# Nanobody Substitutions Against an FAD-Binding Domain-Containing Protein

Target, an FAD-binding domain-containing protein from the Terrabacteria group: MRDVGLKRGRLYELMHGGRGLLLDQTGRLSVAGWADRVDHVVDESRELDVPAVLLRPDGHVAWVGEDQQDLRVLLPKWFGAAVS

Parent nanobody, numbered sequentially along the chain: QVQLVESGGGVVQAGGSLRLSCAASGSGFRIRLMAWYRQAPGNVRRLVAAINEDLEPVNYEDSVRGRFTISRDNAENTVSLQMNSLKPEDTAIYYCNVIAVDLGTGLLYSSWGQGTQVTVSS

The predicted pose of the binder on its target:
């Protein structure tokens, strides 16, 4: 956990504006249908060392996982219906 | 920094039960999510179950749904996994994981336990 000042600033900025955030270490996930409400960041640094994390706008962790179907079932719970 | 100690692993007959426990210790963090992962021989580590700081389970692997129950005690910073109706394919090293906020920097990080072996004999 060294030299983390830039990442702290970036993470808070990404959560700014009441949006959700998917931190995706797998590079295989999609937030299509919710991109207007959820930012998607592919983080190859692997500082979290977990597959993917979905954050609510208040910073709470809503989900951790790696399966696209699980994510698609979960997203409406926190972010409403998909935009088709 | 958060330190994690797992316990409760062992050898059990198919159909049996085990309860895993993981205690988080240390200072300077707030735990946002606690989880169990497992790694079978020759396989990658995979998520088993996760529970958020509001004590709501947020994920279960399909193969354990209905058989495993994750629970969390925020006062003790402890996560448990009740494993019922165990099958030989549940044999793995089980790892505790947390996602935490460093209170000094405000950044998210994760931490892992050393793992506890669960062996289910047929």

Every structure and every binding effect below is computed, not measured, so read each as a prediction.

## R32M, E53R and L107S

Problem: In the parent sequence, Arg32 lightly touches target Gly59, His60 and Val61, Glu53 packs on His60, and Leu107 packs on Arg8. What do R32M, E53R and L107S do together?

Solution: The predicted effect is negative. Met32 now packs on His60, but Arg53 only grazes it, and Ser107 makes just light contact with Arg8, Gly9 and Arg10. Swapping a negative charge for a positive one beside His60 may contribute, though three joint substitutions cannot be separated. The parent sequence stays.

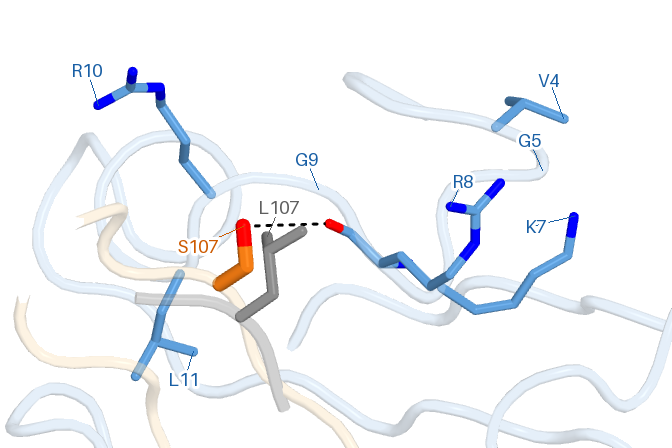
Close-up of L107S, with the old side chain gray, the new one orange and target residues including Arg8 and Arg10 blue. The close-ups each come from a single predicted structure, whose polar contacts are dashed; the text goes by what most predictions agree on, which may be fewer bonds.

## G106F and L108I

Problem: Gly106 makes a hydrogen bond to target Tyr12 through its own backbone, while Leu108 packs on Leu11 and Leu48. How does the interface respond to G106F and L108I?

Solution: No predicted change. Phe106 packs on Tyr12 in place of the hydrogen bond, and Ile108 keeps Leu48 but loses Leu11. Isoleucine is as greasy as leucine, which may be why the swap is tolerated. Neither substitution is carried forward.

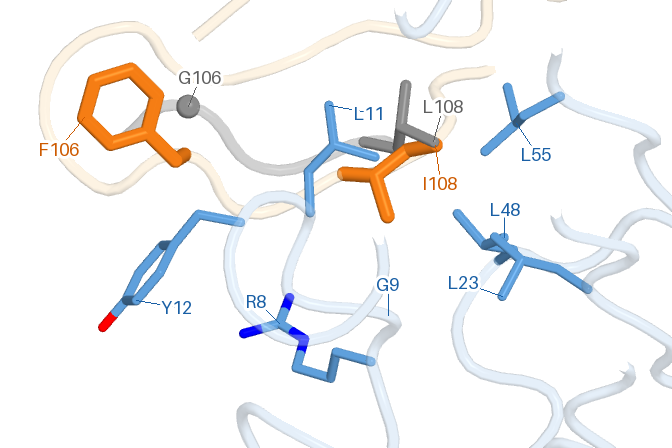
Close-up of L108I and G106F near target Leu11, Tyr12 and Leu48.

## L107G and Y109F

Problem: Leu107 packs on target Arg8, and Tyr109 lightly touches Leu48. What follows from L107G, which removes a side chain, and Y109F, which removes a hydroxyl?

Solution: The mutant is predicted to bind about as well as the parent sequence, which remains in place. Gly107 hardly meets Arg8, while Phe109 packs on Val4. Phenylalanine keeps the aromatic ring, and that may be the feature that matters at 109.

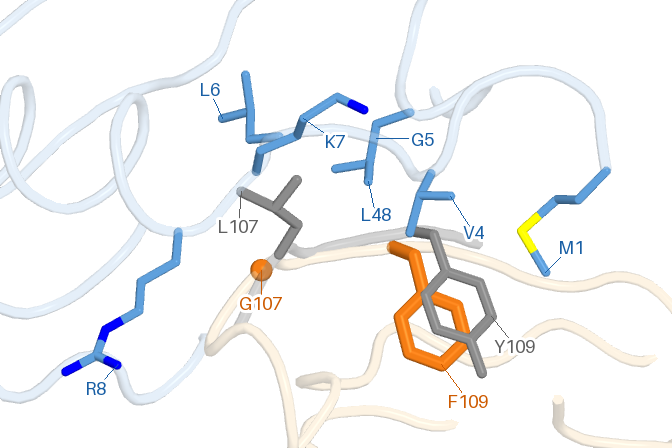
Close-up of L107G and Y109F near target Val4, Arg8 and Leu48.

## V58A, G104E and G106Q

Problem: Val58 packs on target Ala62 and Trp63, Gly104 has no steady contact, and Gly106 bonds to Tyr12 through its backbone. Do V58A, G104E and G106Q shift the prediction?

Solution: They leave it essentially level, and the parent sequence stays. Ala58 still brushes Ala62 and Trp63, whereas Glu104 and Gln106 find no steady partner. Alanine is smaller than valine but still nonpolar, which may soften the change at 58.

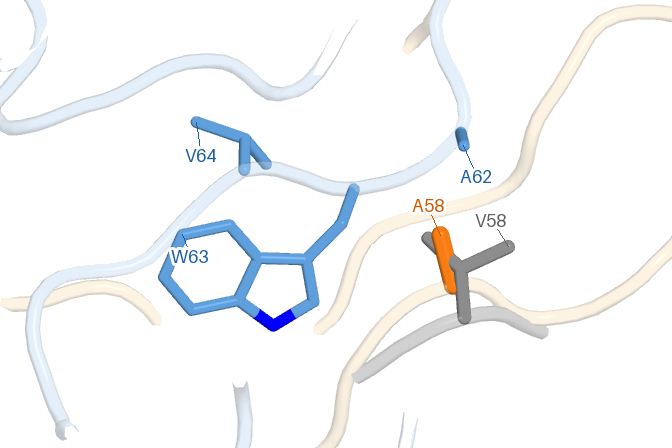
Close-up of V58A near target Ala62, Trp63 and Val64.

## E56T and N59Y

Problem: Glu56 lightly touches target Trp78. Asn59 packs on Trp63, and its side chain hydrogen-bonds to the backbone of Val64. What happens with E56T and N59Y?

Solution: A large predicted loss. The model gives no reliable placement for this mutant, so new contacts cannot be read. Tyrosine is much bulkier than asparagine and may fit poorly at 59, but E56T changes at the same time. The parent sequence is kept.

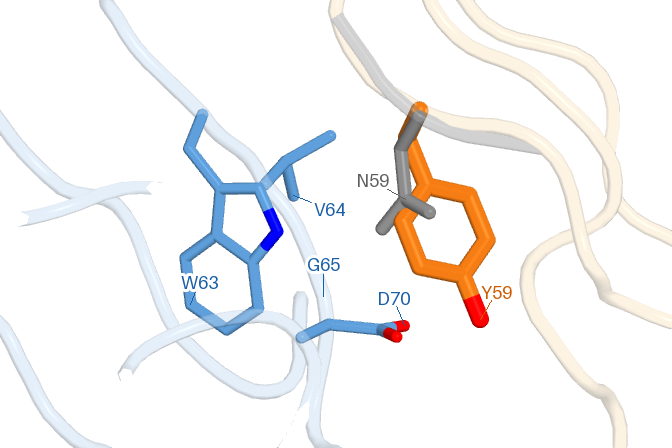
Close-up of N59Y laid onto the earlier design's pose, near target Trp63, Val64 and Asp70.

## E53L and S110I

Problem: Glu53 packs on target His60. Ser110 packs on Leu48, and its side chain hydrogen-bonds to that residue's backbone. Can greasy side chains, through E53L and S110I, stand in for these polar ones?

Solution: Not in this pairing: the predicted loss is large, and the complex has no trustworthy pose. Isoleucine's side chain cannot hydrogen-bond as serine's does, a likely but unproven part of the cause. Neither substitution is kept.

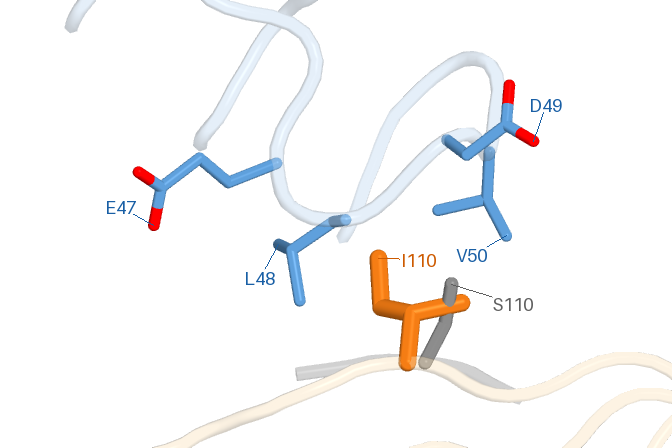
Close-up of S110I laid onto the earlier design's pose, near target Glu47, Leu48 and Asp49.

## L33A and N52A

Problem: Leu33 packs on target Val61 and Val64, and Asn52 lightly touches Val61. What is the result of trimming both with L33A and N52A?

Solution: A predicted gain. Ala33 still packs on Val61, and Ala52 still touches it lightly. Elsewhere Ala50 now packs on Val64, Glu53 hydrogen-bonds to His60 and Tyr109 packs on Glu47, though Ser110 loses its bond to the Leu48 backbone. Smaller side chains may ease crowding here. Ala33 and Ala52 both join the parent sequence.

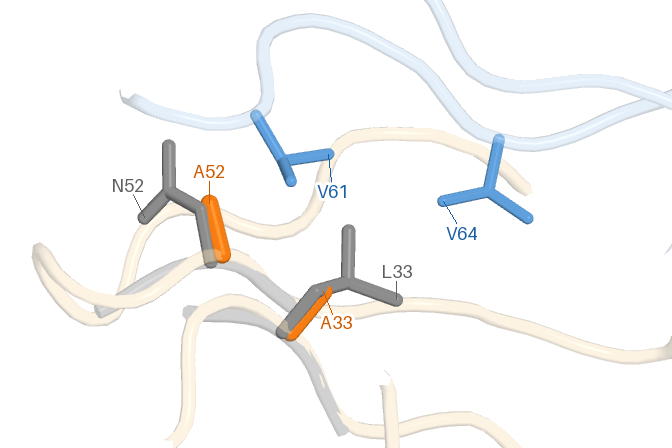
Close-up of L33A and N52A near target Val61 and Val64.

## A52Q and Y109K

Problem: Ala52 lightly touches target Val61, and Tyr109 packs on Glu47. Would the longer, polar Gln and Lys of A52Q and Y109K do more?

Solution: The predicted effect is negative, even though contacts are added. Gln52 packs on Val61 and Ala62 and hydrogen-bonds to the Ala62 backbone, and binder Arg45 forms a salt bridge with Asp49. Lys109, however, only skims Glu47 and Leu48, and Ile99 no longer packs on Val53. Losing the tyrosine ring may outweigh the additions. The parent sequence stays.

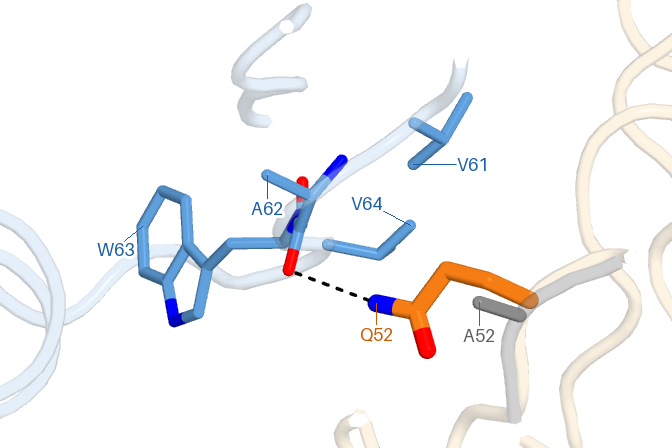
Close-up of A52Q near target Val61, Ala62, Trp63 and Val64.

## A50Y and V58W

Problem: Ala50 packs on target Val64, and Val58 packs on Ala62 and Trp63. Do two large aromatics, A50Y and V58W, improve on them?

Solution: This mutant carries a predicted loss and is dropped. Tyr50 packs on Trp63 and Val64 and hydrogen-bonds to the Ala62 backbone, but Trp58 has no steady contact at all. Tryptophan is perhaps too large for the place valine fills.

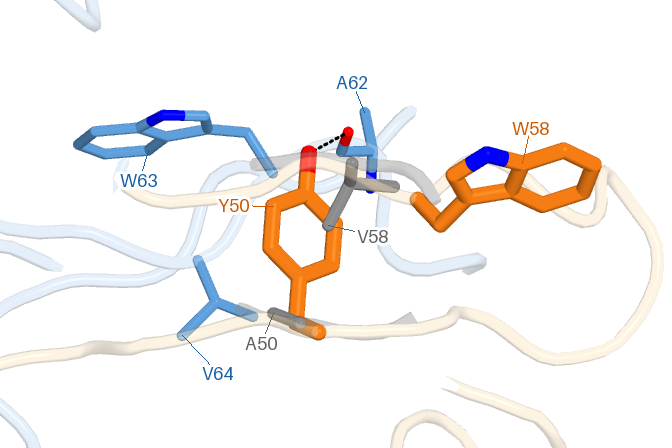
Close-up of A50Y and V58W near target Ala62, Trp63 and Val64.

## E53K and L108G

Problem: Glu53 hydrogen-bonds to target His60, and Leu108 packs on Leu11. What do E53K, a charge reversal, and L108G, a side-chain deletion, do?

Solution: The predicted loss is large, with no dependable pose to inspect. Glycine offers no side chain to pack against leucine, and this may add to the harm of the reversed charge. The parent sequence is unchanged.

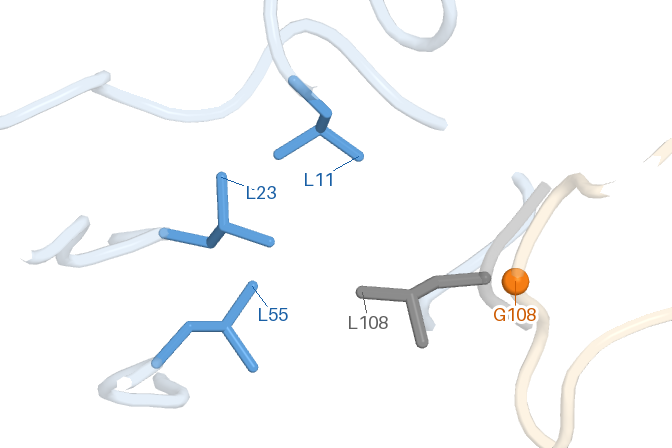
Close-up of L108G laid onto the earlier design's pose, near target Leu11, Leu23 and Leu55.

## L108E and Y109M

Problem: Leu108 packs on target Leu11, and Tyr109 packs on Glu47. How does the mutant with L108E and Y109M fare?

Solution: Poorly, with a large predicted loss. Glu108 still packs on Leu11, but Met109 only brushes Leu48. Ser110 loses its backbone pairing with Glu47, and Trp112 its hydrogen bond to the Asp49 backbone. A charged group suits greasy Leu11 badly, which may be part of the reason. Neither substitution is adopted.

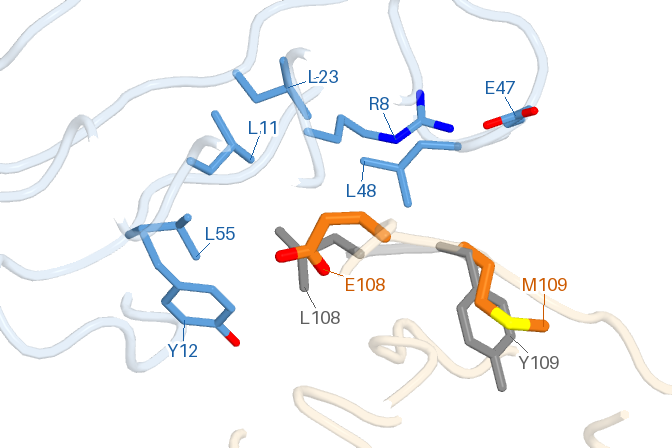
Close-up of L108E and Y109M near target Leu11, Glu47 and Leu48.

## A33Q and N59F

Problem: Ala33 packs on target Val61, and the Asn59 side chain hydrogen-bonds to the Val64 backbone. What becomes of these contacts with A33Q and N59F?

Solution: They cannot be traced, because the model settles on no credible pose, and the predicted loss is large. Phenylalanine cannot replace asparagine's side-chain hydrogen bond, a plausible contributor alongside the bigger, polar Gln33. The parent sequence stays.

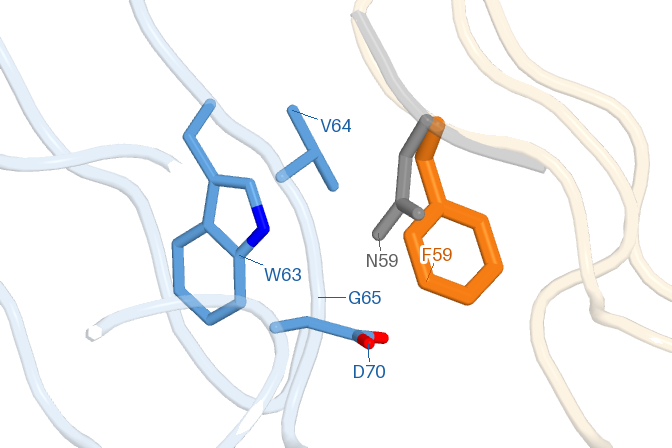
Close-up of N59F laid onto the earlier design's pose, near target Trp63, Val64 and Asp70.

## G106H and L107N

Problem: Gly106 now has no steady target contact, and Leu107 packs on Arg8. Do G106H and L107N matter?

Solution: Barely, if at all: the prediction is level with the parent sequence, which is retained. His106 pairs backbone to backbone with Leu11, while Asn107 lightly touches Gly9 and Arg10. This stretch of the loop may simply contribute little.

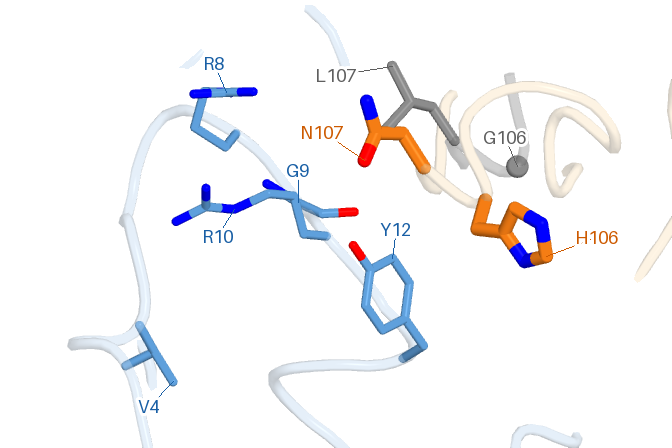
Close-up of L107N and G106H near target Arg8, Gly9, Arg10 and Tyr12.

## A52N and L107R

Problem: Ala52 only grazes target Val61, and Leu107 packs on Arg8. What is the effect of A52N, which restores the starting residue, together with L107R?

Solution: A predicted gain. Asn52 packs on Val61 and hydrogen-bonds to its backbone, and Arg107 forms a salt bridge with Glu47. Asp54 takes over from Glu53 in hydrogen-bonding to His60. Opposite charges at 107 and Glu47 may help, but the pair is not separated. Asn52 and Arg107 enter the parent sequence.

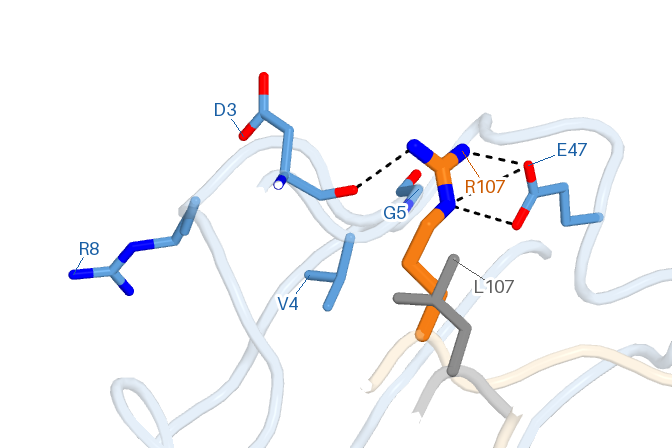
Close-up of L107R near target Arg8 and Glu47.

## R32N and Y109N

Problem: Arg32 lightly touches target Gly59 and Val61, and Tyr109 packs on Glu47. What do R32N and Y109N change?

Solution: The predicted effect is negative. Asn32 keeps the same light touches, but Asn109 merely brushes Leu48. Ser110 swaps its bonds to Glu47 and Asp49 for one to the Leu48 backbone, and Ile99 stops packing on Leu48. The missing aromatic ring at 109 is a likely factor. The parent sequence holds.

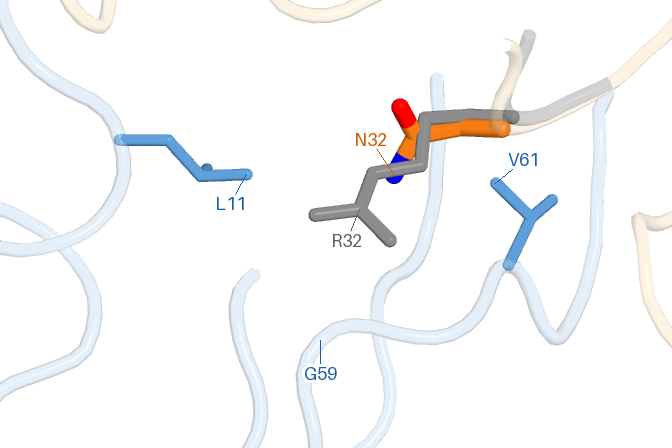
Close-up of R32N near target Leu11, Gly59 and Val61.

## D54L, V58M and N59M

Problem: Asp54 forms a salt bridge with target Arg56 and hydrogen-bonds to His60. Val58 packs on Ala62 and Trp63, and Asn59 packs on Trp63 and hydrogen-bonds to the Val64 backbone. Can D54L, V58M and N59M replace all this?

Solution: The predicted loss is large. Leu54 packs on His60, and Met58 on Val61, Ala62 and Val64, yet Met59 barely meets Val64 and Asp70. Methionine lacks the amide that asparagine uses for its hydrogen bond, which may explain part of the loss. None of the three is kept.

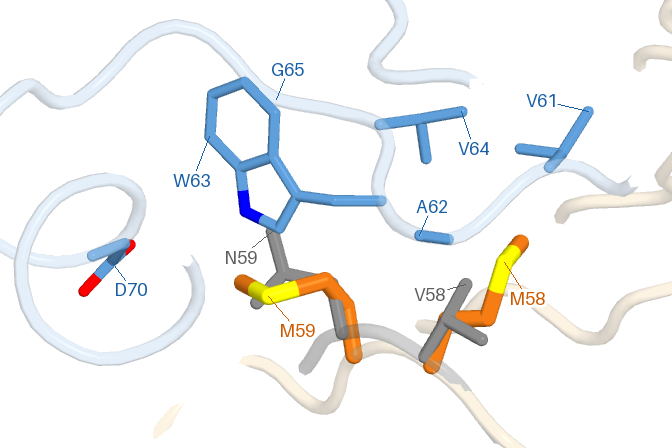
Close-up of V58M and N59M near target Ala62, Trp63, Val64 and Asp70.

## D54L, I99V and R107P

Problem: Asp54 bonds to target Arg56 and His60, Ile99 packs on Leu48, and Arg107 forms a salt bridge with Glu47. What happens when D54L, I99V and R107P remove both salt bridges?

Solution: A predicted gain, despite the lost charge pairs. Leu54 still packs on His60, Val99 still packs on Leu48, and Pro107 has no steady contact. Arg32 now hydrogen-bonds to the Gly59 backbone, Glu53 to His60, and Val58 also packs on Val61. The contacts do not show which substitution helps. All three join the parent sequence.

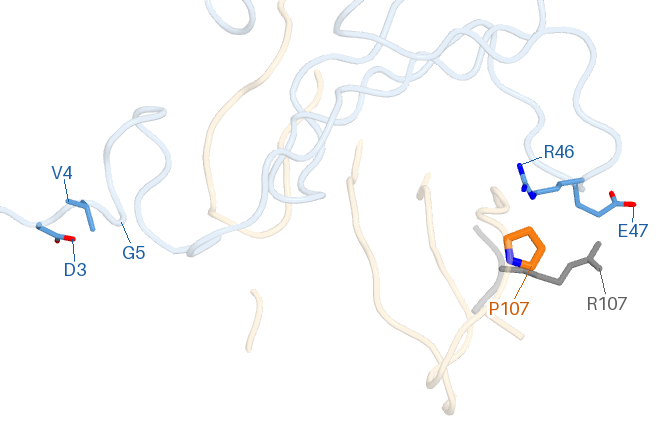
Close-up of R107P near target Arg46 and Glu47.

## V58I, N59W and Y109M

Problem: Val58 packs on target Val61, Ala62 and Trp63, Asn59 bonds to the Val64 backbone, and Tyr109 packs on Glu47. What do V58I, N59W and Y109M do?

Solution: Another large predicted loss. Ile58 drops Val61, Trp59 packs on Asp70 instead of Trp63, and Met109 only skims Leu48. Losing asparagine's hydrogen bond may weigh heavily, but the three substitutions act together. The parent sequence stands.

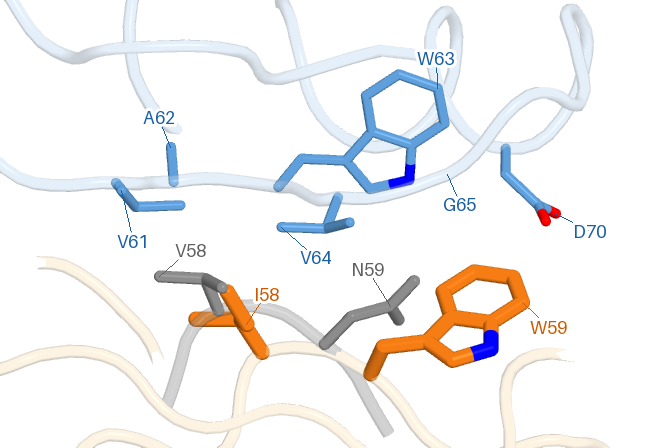
Close-up of V58I and N59W near target Val61, Trp63, Val64 and Asp70.

## The Best Sequence

The best design is the mutant that added D54L, I99V and R107P. Against the starting nanobody it shows a large predicted gain, and it differs by L33A, D54L, I99V and L107P.

Final nanobody: QVQLVESGGGVVQAGGSLRLSCAASGSGFRIRAMAWYRQAPGNVRRLVAAINELLEPVNYEDSVRGRFTISRDNAENTVSLQMNSLKPEDTAIYYCNVVAVDLGTGPLYSSWGQGTQVTVSS

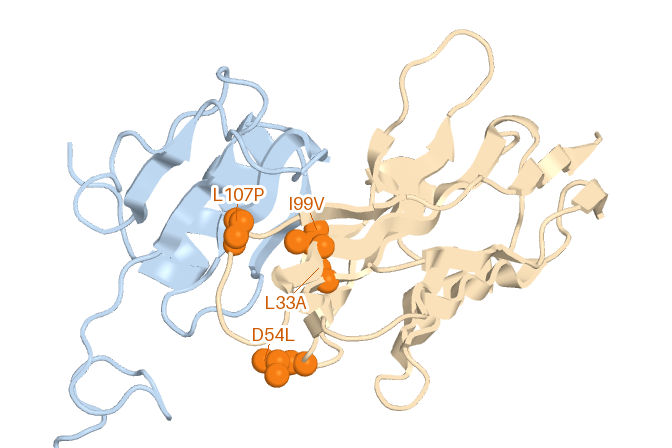
The whole final complex, with the target pale blue, the binder pale orange and the side chains that differ from the start as orange spheres.

## What This Target Wants from a Binder

The predictions favor a compact, polar asparagine at 59, reaching the Val64 backbone beside Trp63; Tyr, Phe, Met and Trp all appear in mutants with large losses. They also favor a negative Glu53 near His60, since Arg, Leu and Lys there all accompany losses. Each of these substitutions had companions, so the blame is shared.

Position 109 seems to want an aromatic ring: Phe is tolerated, while Lys, Met and Asn coincide with losses. Position 108 suits a greasy side chain, Leu or Ile, rather than Gly or Glu. At 58, a small nonpolar residue (Val or Ala) looks safer than Trp, Met or Ile. Ser110 is best left able to hydrogen-bond, though only one mutant tests it.

Small Ala33 and either Ala or Asn at 52 occur in gains. Leu54 occurs in both a gain and a large loss, so its own effect is unclear. Positions 106 and 107 tolerate much variety, and a salt bridge at 107 appears dispensable. Above all, avoid bulk at 59 and positive charge at 53.